The target was a DUF2490 domain-containing protein from a Saprospiraceae bacterium.

Target sequence: MNRMNKMRIYKVLILLLFLQPIFTHAQQSEMGNWLMYFGTNKINENFSIHTEIQYRNHTLIPNNVEQLLLRVGLNYHFSNKAFTTAGYAYIPSYVFESKQKNPEVTEHRVWQQFILTNKIGRVKFEHRYRLEQRWVNQSYKNRFRYRLMFFVPFNKNRIEKGTLFLGLYDEIFINDNKVFFDRNRLYVALGYQFHKAASVQIGTLNQRVNDFDKWYLQAALVFNTDWRNKTKE

Starting nanobody, numbered sequentially along the chain: QVQLQESGGGLVQPGGSLRLSCAASGSIASYHYVGWYRQAPGKQREPVAISTLSGRTYYAEPVKGRFTISRDNAQNKVYLQMNSLKPEDTAVYYCWLLNLSVSLDSWGQGTQVTVSS

In silico complex, binder last:
């Protein structure tokens, strides 16, 4: 793709970002907001540390906290395409328009996951299997999750510094009780890899439970050395 | 996890009205969805009416215009006003709450509604 085509793609993507007013109707009804940080810090050839902070709001304006999520984990890399993680999360939750700093619900979570990545052409796939042991206040619960994520670079053949990309995922959640199917999440975002190790994503999440759903505007800052080629690390 | 107790069910003639009430043992203010499901004999449990934190409501198509959900966060109660009842509304009605943030839901024991001539 030549320089003129890249400039046309950027103009189209910038125009798509200005379509945010289309979501204004959903914003006035029920839309929430998630501001997120994801970090992966390589220790050596086989181990990396996962760090994660999420600031989740009931409303689009980030002044009505719904949850904070602090998550850490240790990754073991079987290869550049497969790794497993074990970790811990702390997740306080707050009532709608809470004036108090005390959470209504506090969750402690131990979690394990397996991530497998593939690539077909320029499209990267990520399969994520996650098992969670959850202590929600005094209640113990188990949950399984599967996420299929796609990364589709627009202006380059792979995700590297300067790549604009589409991020999409679908995630299903399965309980270990009589109610087998729990919830679904559908995510669509535009991303920009502004450094070889860092990107930003802005998009929307639909979270559906039974016949009910809620939309969230999401902004994520991602530091992830797993996005780079394996050379020289 | 709050416990839920329904009341207000019973036998009613077609065209009649009932008002279901659901009392919660604790605060419902943090539950993103509160509502009513129903299960007719031999059928799957289905949603009937749901209210969100901001007061937006959703109704199943067969009950639109006839049923009205309301919630009272101060008294921790959820109501379902059922008007113009039809024989096909016969079911066990369940109160339900969902805290989406932590994936916590609660179900009541159910109350029988029977609509027959």
């Amino acid at each position: 793709m030549n320089r003129m085509n890249k400039m046309r793609i950027y103009k189209v993507l910038i125009l798509l970002l200005f379509l945010q007013p289309i979501f204004t109707h959903a914003q006035q009804s029920e839309m929430g907001n998630w501001l997120m940080y994801f970090g992966t810090n390589k220790i050596n050839e086989n181990f990396s540390i996962h760090t994660e902070i999420q600031y989740r709001n009931h409303t689009l304006i980030p002044n009505n906290v719904e949850q904070l999520l602090l998550r850490v984990g240790l990754n073991y890399h079987f290869s550049n395409k497969a790794f497993t993680t074990a970790g811990y999360a702390y997740i306080p939750s707050y009532v709608f328009e809470s004036k108090q700093k005390n959470p209504e619900v506090t969750e402690h979570r131990v979690w394990q996951q397996f991530i497998l990545t593939n690539k077909i052409g320029r499209v990267k796939f990520e399969h994520r299997y996650r098992l969670e042991q959850r202590w929600v206040n005094q209640s113990y619960k188990n949950r399984f999750r599967y996420r299929l994520m796609f990364f589709v670079p627009f202006n380059k053949n792979r995700i590297e510094k300067g790549t604009l990309f589409l991020g999409l995922y679908d995630e299903i959640f399965i309980n270990d009780n009589k109610v087998f199917f729990d919830r679904n999440r559908l995510y669509v975002a535009l991303g920009y890899q502004f450094h070889k190790a860092a990107s930003v994503q802005i998009g929307t999440l639909n979270q559906r439970v039974n016949d009910f759903d809620k939309w969230y505007l999401q902004a994520a800052l991602v530091f992830n050395t797993d996005w780079r080629n394996k050379t020289k690390e | 996890q709050v416990q839920l107790q329904e009341s207000g069910g019973g036998l009613v003639q077609p065209g009649g009205s009932l008002r279901l009430s659901c009392a919660a043992s604790g605060s419902i203010a943090s539950y993103h969805y509160v509502g009513w499901y129903r299960q007719a004999p031999g059928k799957q449990r289905e949603p009937v009416a749901i209210s969100t934190l901001s007061g937006r409501t959703y109704y199943a198509e067969p009950v639109k215009g006839r049923f009205t959900i309301s919630r009272d966060n101060a008294q921790n109660k959820v109501y379902l006003q059922m008007n113009s009842l039809k024989p096909e509304d016969t079911a066990v009605y369940y109160c339900w709450l969902l805290n989406l943030s932590v994936s916590l839901d609660s179900w009541g024991q159910g109350t029988q509604v029977t609509v027959s001539s």

Every structure and outcome described here was computed, and no binding was measured.

The first variant put tyrosine in place of the binder's Leu100 and isoleucine in place of Val102, both in CDR3. The modelled interaction stayed about the same. Tyr100 spread beyond the target's Val209 to Gln207, Phe212, Asp213 and Lys214, while position 102 traded a backbone hydrogen bond to Arg134 for contact with Val105. The broader footprint brought no net gain, and the starting design remained the incumbent.

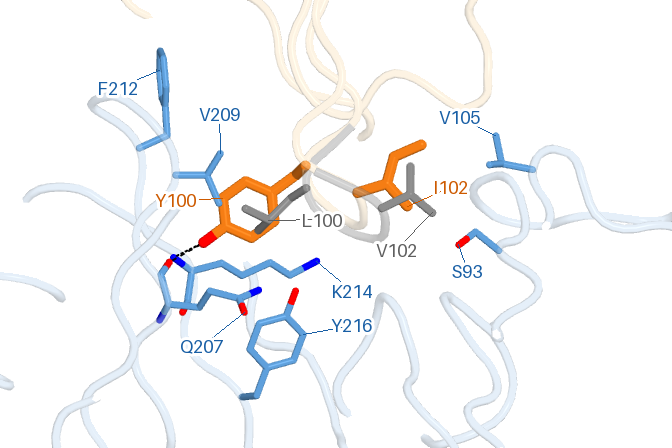
Tyrosine in place of Leu100 and isoleucine in place of Val102, with old side chains gray, new ones orange and target residues, including Val105, Val209 and Phe212, blue. Throughout, dashed lines are the polar contacts of just the one model drawn; the text counts only contacts that most of the models share.

Next came isoleucine in place of Tyr33 in CDR1, with phenylalanine in place of Tyr58 in CDR2. Again the modelled interaction hardly changed. Ile33 still touched the target's Phe212 but could not make the tyrosine's hydrogen bond to the Asp213 backbone, and Phe58 left Phe212 without finding a steady partner. Both lost contacts seemed dispensable.

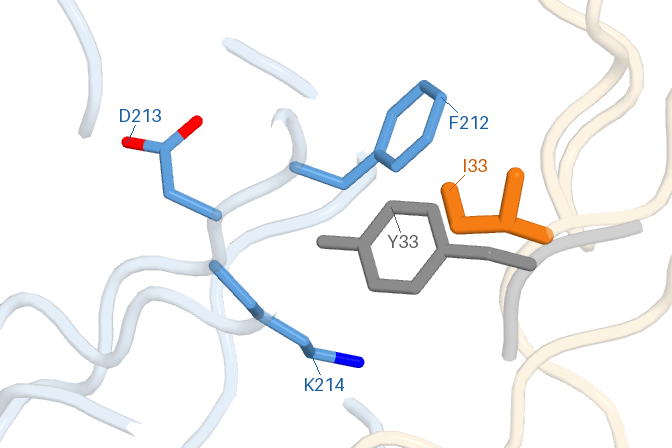
Isoleucine in place of Tyr33, with target Phe212, Asp213 and Lys214.

Phenylalanine in place of Tyr58, on its own, also left the modelled interaction much as it was. The ring now rested against the target's Gln28 instead of Phe212, and the missing hydroxyl appeared to matter little. The incumbent stood.

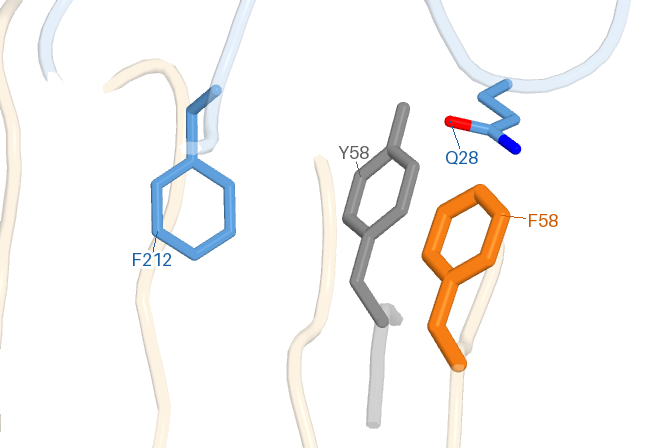
Phenylalanine in place of Tyr58, with target Gln28 and Phe212.

With isoleucine in place of Ser27, in CDR1, the modelled interaction got stronger. The serine had only grazed the target's Glu104, and the isoleucine brushed both Glu104 and Val95. A little more hydrophobic surface beside the valine may have helped, though such light contacts hardly explained the gain. This variant became the incumbent.

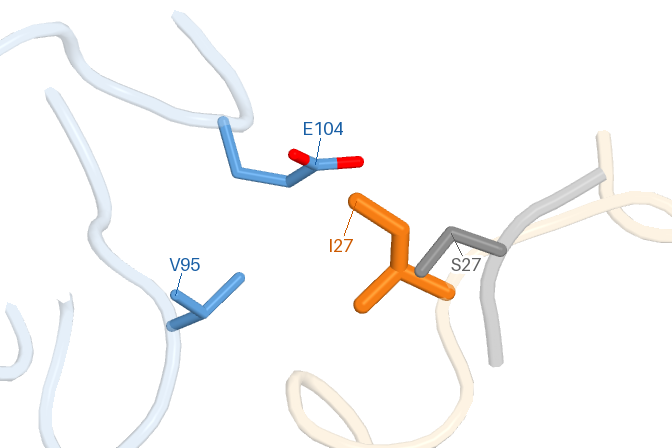
Isoleucine in place of Ser27, with target Val95 and Glu104.

Leucine in place of Ser101, in CDR3, made the modelled interaction much weaker. The serine had nestled against the target's Glu66 and Gln67 and hydrogen-bonded to both, reaching Gln67 through its own backbone. With leucine, the complex could not be placed reliably. A bulky side chain lacking a hydroxyl probably did not suit this polar spot.

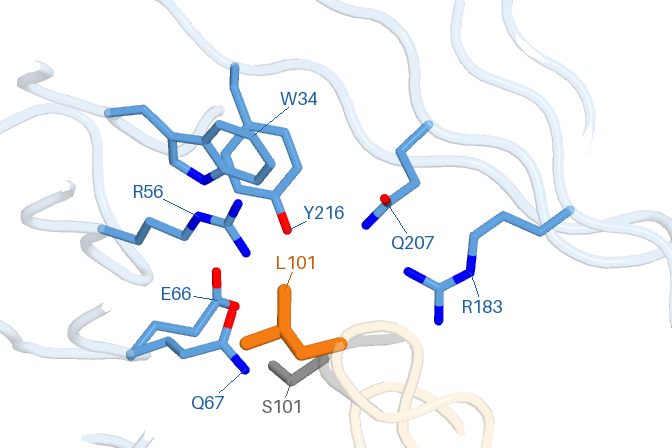
Leucine in place of Ser101, with target residues including Glu66, Gln67 and Arg183.

Phenylalanine in place of Ser30, in CDR1, made the modelled interaction much stronger. Where the serine had touched only the target's Val95, the ring lay across Ser93, Tyr94, Val95, Glu104 and Val105. It probably buried a partly hydrophobic patch that serine was too small to cover. Phe30 joined Ile27 in the incumbent.

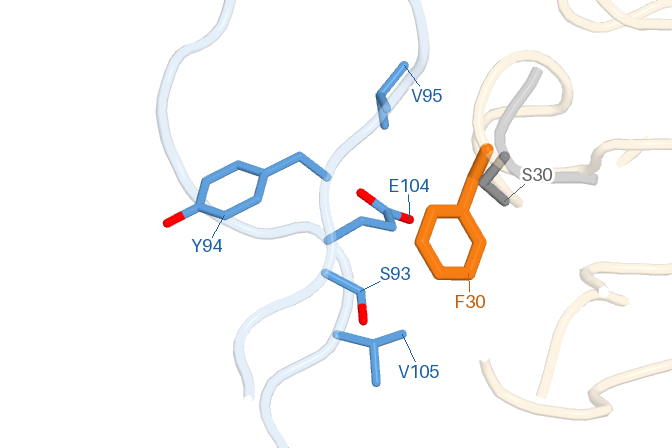
Phenylalanine in place of Ser30, with target Ser93, Tyr94, Val95, Glu104 and Val105.

The next variant combined phenylalanine in place of Tyr33 with asparagine in place of Tyr58, and the modelled interaction grew stronger. Phe33 gave up the hydrogen bond to the target's Asp213, kept Phe212, and gained Gln27, Gln28 and Ser29. Position 58, by then without a steady contact, also met Gln27, as did the binder's Ile50. The target's loop seemed to settle against this face of the nanobody. Neither replacement could be credited alone, and both were carried forward.

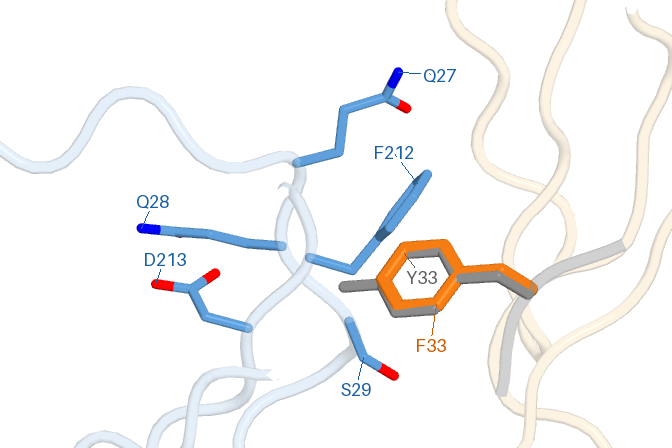
Phenylalanine in place of Tyr33, with target Gln27, Gln28, Ser29, Phe212 and Asp213.

When phenylalanine went in place of His32, in CDR1, the modelled interaction became far weaker. The histidine had hydrogen-bonded to the target's Glu66 while touching Ser29 and Lys214. Phenylalanine kept Lys214 and reached Glu30, but had no polar atom to offer Glu66. The backbone hydrogen bond between the binder's Ala29 and the target's Phe96 also disappeared, suggesting that the histidine helped seat CDR1.

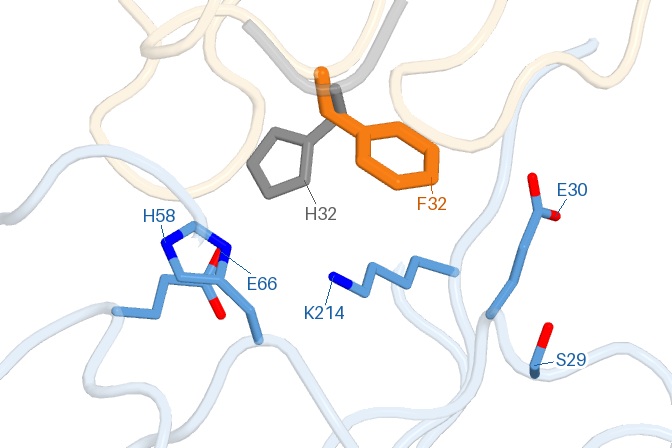
Phenylalanine in place of His32, with target Ser29, Glu30, His58, Glu66 and Lys214.

Lysine in place of Thr52 in CDR2, together with aspartate in place of Ser103 in CDR3, made no real difference to the modelled interaction. Lys52 turned a hydrogen bond with the target's Glu30 into a salt bridge. Asp103 exchanged hydrogen bonds to Asp182 and Arg183 for one to Asn175, and sat near the like-charged Asp182. Attraction and repulsion may have cancelled, or both may have been minor. Neither replacement was kept.

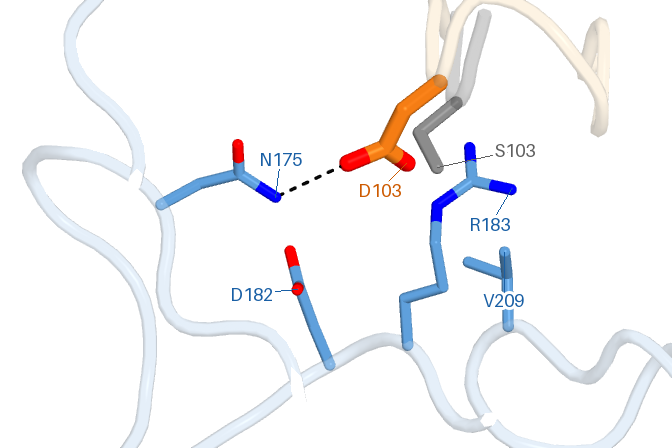
Aspartate in place of Ser103, with target Asn175, Asp182, Arg183 and Val209.

A variant with phenylalanine in place of Leu98 and aspartate in place of Ser101, both in CDR3, weakened the modelled interaction. Leu98 had touched the target's Val209 and Phe212, whereas Phe98 kept only Val209. Asp101 lost the hydrogen bond to Glu66 and brought a negative charge close to it. Either replacement could have been responsible.

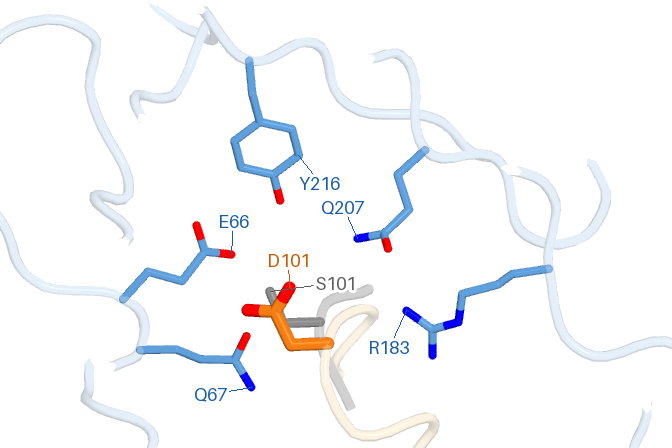
Aspartate in place of Ser101, with target residues including Glu66, Gln67 and Arg183.

With glycine in place of Ser101, the modelled interaction got weaker. The glycine backbone hydrogen-bonded to the target's Gln67 and Arg183, but the bond to Glu66 and the side-chain packing were gone. Smallness alone was apparently not enough, which pointed to the serine's hydroxyl.

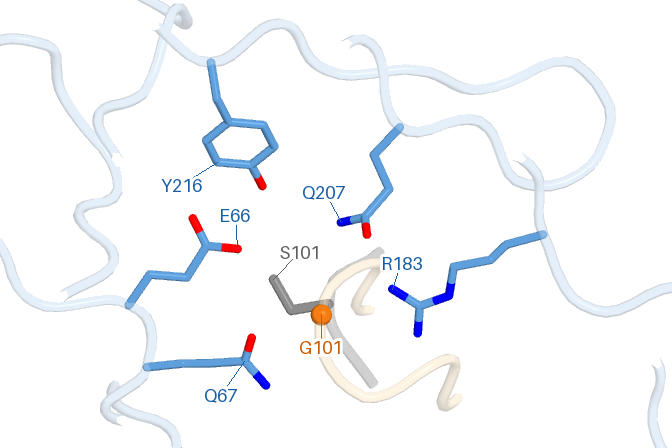
Glycine in place of Ser101, with target residues including Glu66, Gln67 and Arg183.

Leucine in place of the binder's Ile27 left the modelled interaction essentially unchanged. In the incumbent, the isoleucine by now rested properly against the target's Val95 and Glu104, and leucine did likewise. Hydrophobic bulk seemed to count for more than branching, and Ile27 stayed.

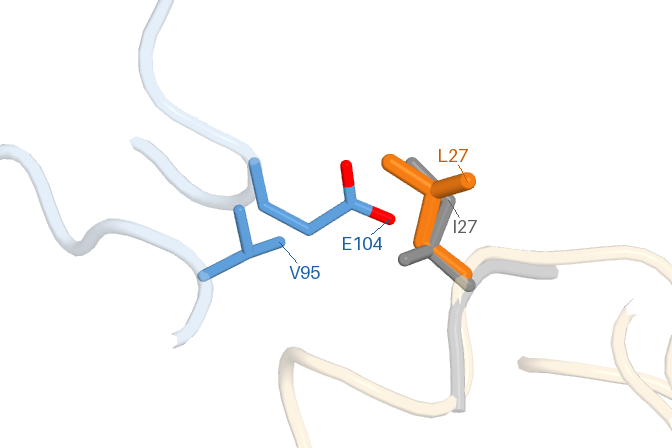
Leucine in place of Ile27, with target Val95 and Glu104.

The modelled interaction was much weaker with proline in place of Phe33. Proline kept the target's Phe212 but lost Gln27, Gln28 and Ser29. The binder also shifted on the target, breaking the backbone bond from its Ala29 to the target's Phe96. Besides being smaller, proline restricts the backbone and lacks an amide hydrogen, so it may have distorted CDR1.

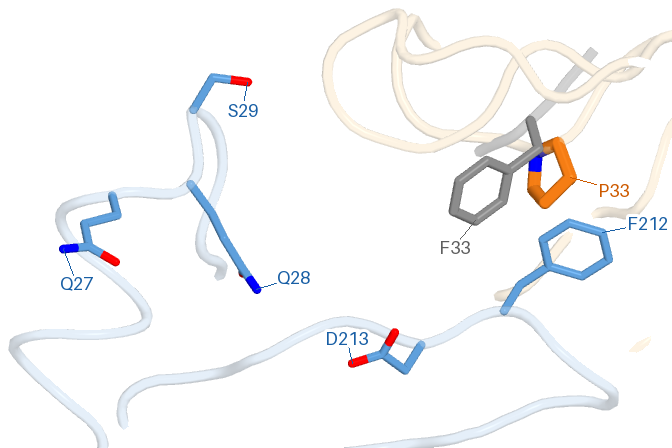
Proline in place of Phe33, with target Gln27, Gln28, Ser29, Phe212 and Asp213.

Aspartate in place of Ser101, this time alone, gave a weaker modelled interaction. It stayed against the target's Glu66 and Gln67 and added a hydrogen bond to Gln207, but that apparently did not offset putting like charges where a hydrogen bond to Glu66 had been. Aspartate could therefore have accounted for the earlier paired loss, leaving the effect of Phe98 unresolved.

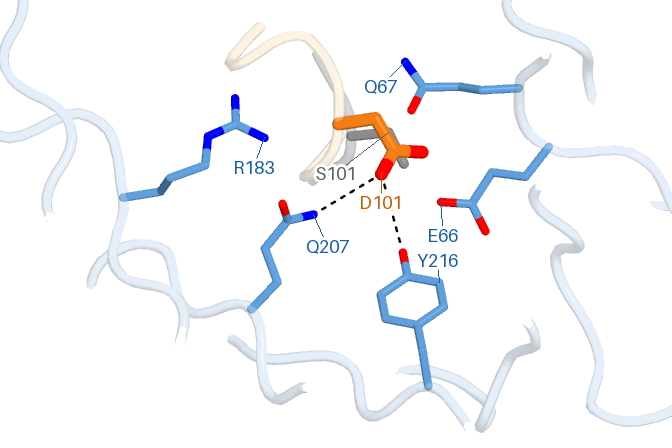
Aspartate in place of Ser101, with target residues including Glu66, Gln67 and Gln207.

Tyrosine in place of Phe33, paired with arginine in place of Val102, weakened the modelled interaction. Tyr33 regained the hydrogen bond to the target's Asp213 backbone but let go of Gln27, Gln28 and Ser29. Val102 had only skimmed the target, whereas Arg102 formed a salt bridge with Glu107 while approaching the like-charged Arg134. The lost loop contacts and the repulsion were both plausible causes.

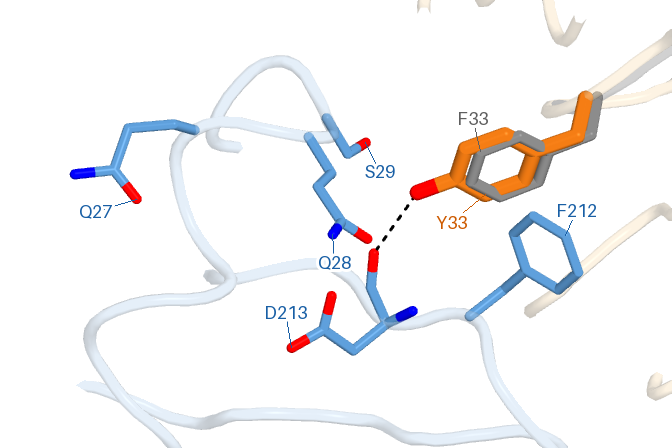
Tyrosine in place of Phe33, with target Gln27, Gln28, Ser29, Phe212 and Asp213.

With glutamate in place of the binder's Leu100, the modelled interaction weakened sharply. The backbone bond to the target's Arg183 survived, as did contact with Val209, and Gln207 was added, but Phe212, Asp213 and Lys214 were lost. Since tyrosine had been tolerated here in a paired variant, the likely trouble was a negative charge beside a hydrophobic patch and Asp213.

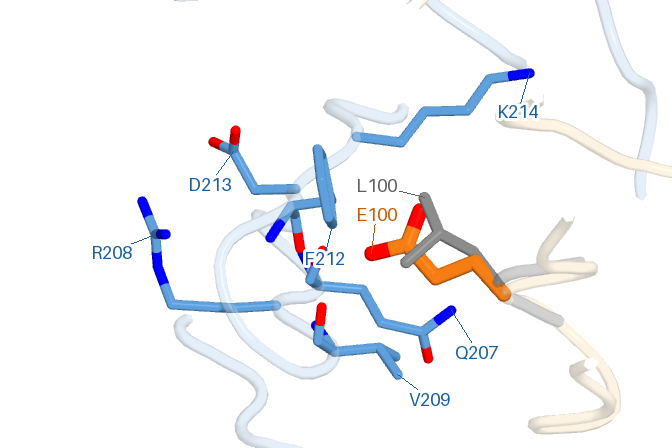
Glutamate in place of Leu100, with target residues including Gln207, Val209, Phe212 and Asp213.

Leucine in place of Phe33 made the modelled interaction weaker. It held the target's Phe212 but not Gln27, Gln28 or Ser29, and the binder's Ile50, Ser54 and Arg56 also lost contacts with that loop. Of the residues tried at position 33, only phenylalanine engaged the loop. That might explain why isoleucine had earlier seemed no worse than tyrosine, which also missed it.

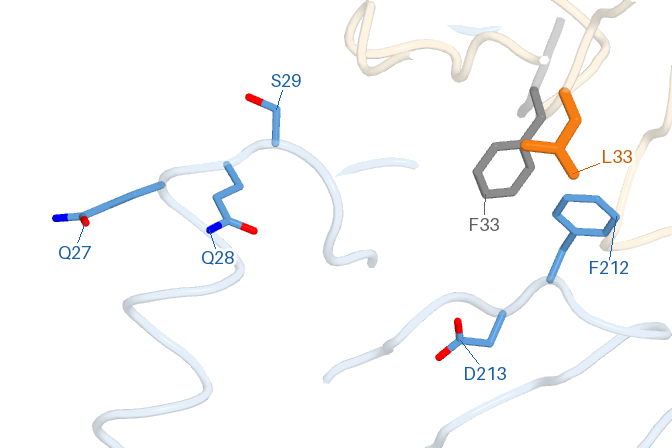
Leucine in place of Phe33, with target Gln27, Gln28, Ser29, Phe212 and Asp213.

The best design overall carried isoleucine in place of Ser27, phenylalanine in place of both Ser30 and Tyr33, and asparagine in place of Tyr58. Its modelled interaction was much stronger than that of the starting nanobody, and its interface was predicted with confidence.

Final sequence: QVQLQESGGGLVQPGGSLRLSCAASGIIAFYHFVGWYRQAPGKQREPVAISTLSGRTNYAEPVKGRFTISRDNAQNKVYLQMNSLKPEDTAVYYCWLLNLSVSLDSWGQGTQVTVSS

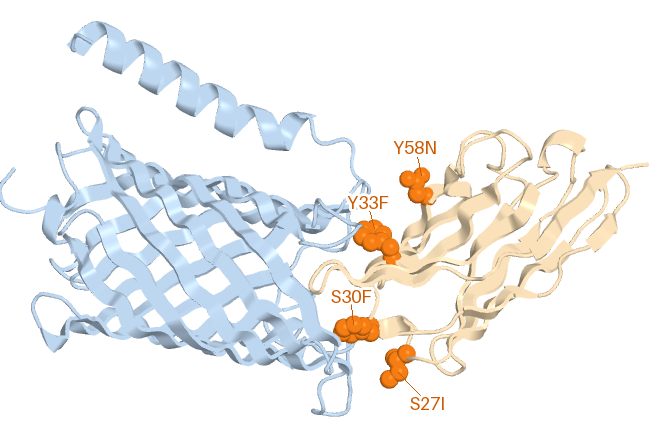
The whole final complex, with the target pale blue, the binder pale orange and the side chains that differ from the start as orange spheres.

What the predictions favored against this target was hydrophobic coverage around a few well-placed hydrogen bonds. They favored an aromatic ring at binder position 30, over the target's Val95 and Val105, with isoleucine or leucine beside it at 27. At 33 they favored phenylalanine, bridging the target's Phe212 and its Gln27 to Ser29 loop, in a design with asparagine at 58. Leucine at 100 suited the target's Val209 and Phe212, which the binder's Trp96 and Leu98 also helped to cover.

The polar anchors were the binder's His32 and Ser101, both hydrogen-bonded to the target's Glu66, and every replacement tried at either was predicted to weaken binding. The things to avoid were losing those bonds, adding bulk at 101, placing an acid at 100 or 101, and putting proline or leucine in place of Phe33. Variants that added salt bridges brought no predicted gain, whereas the largest one came from covering a hydrophobic patch that a small side chain had left open.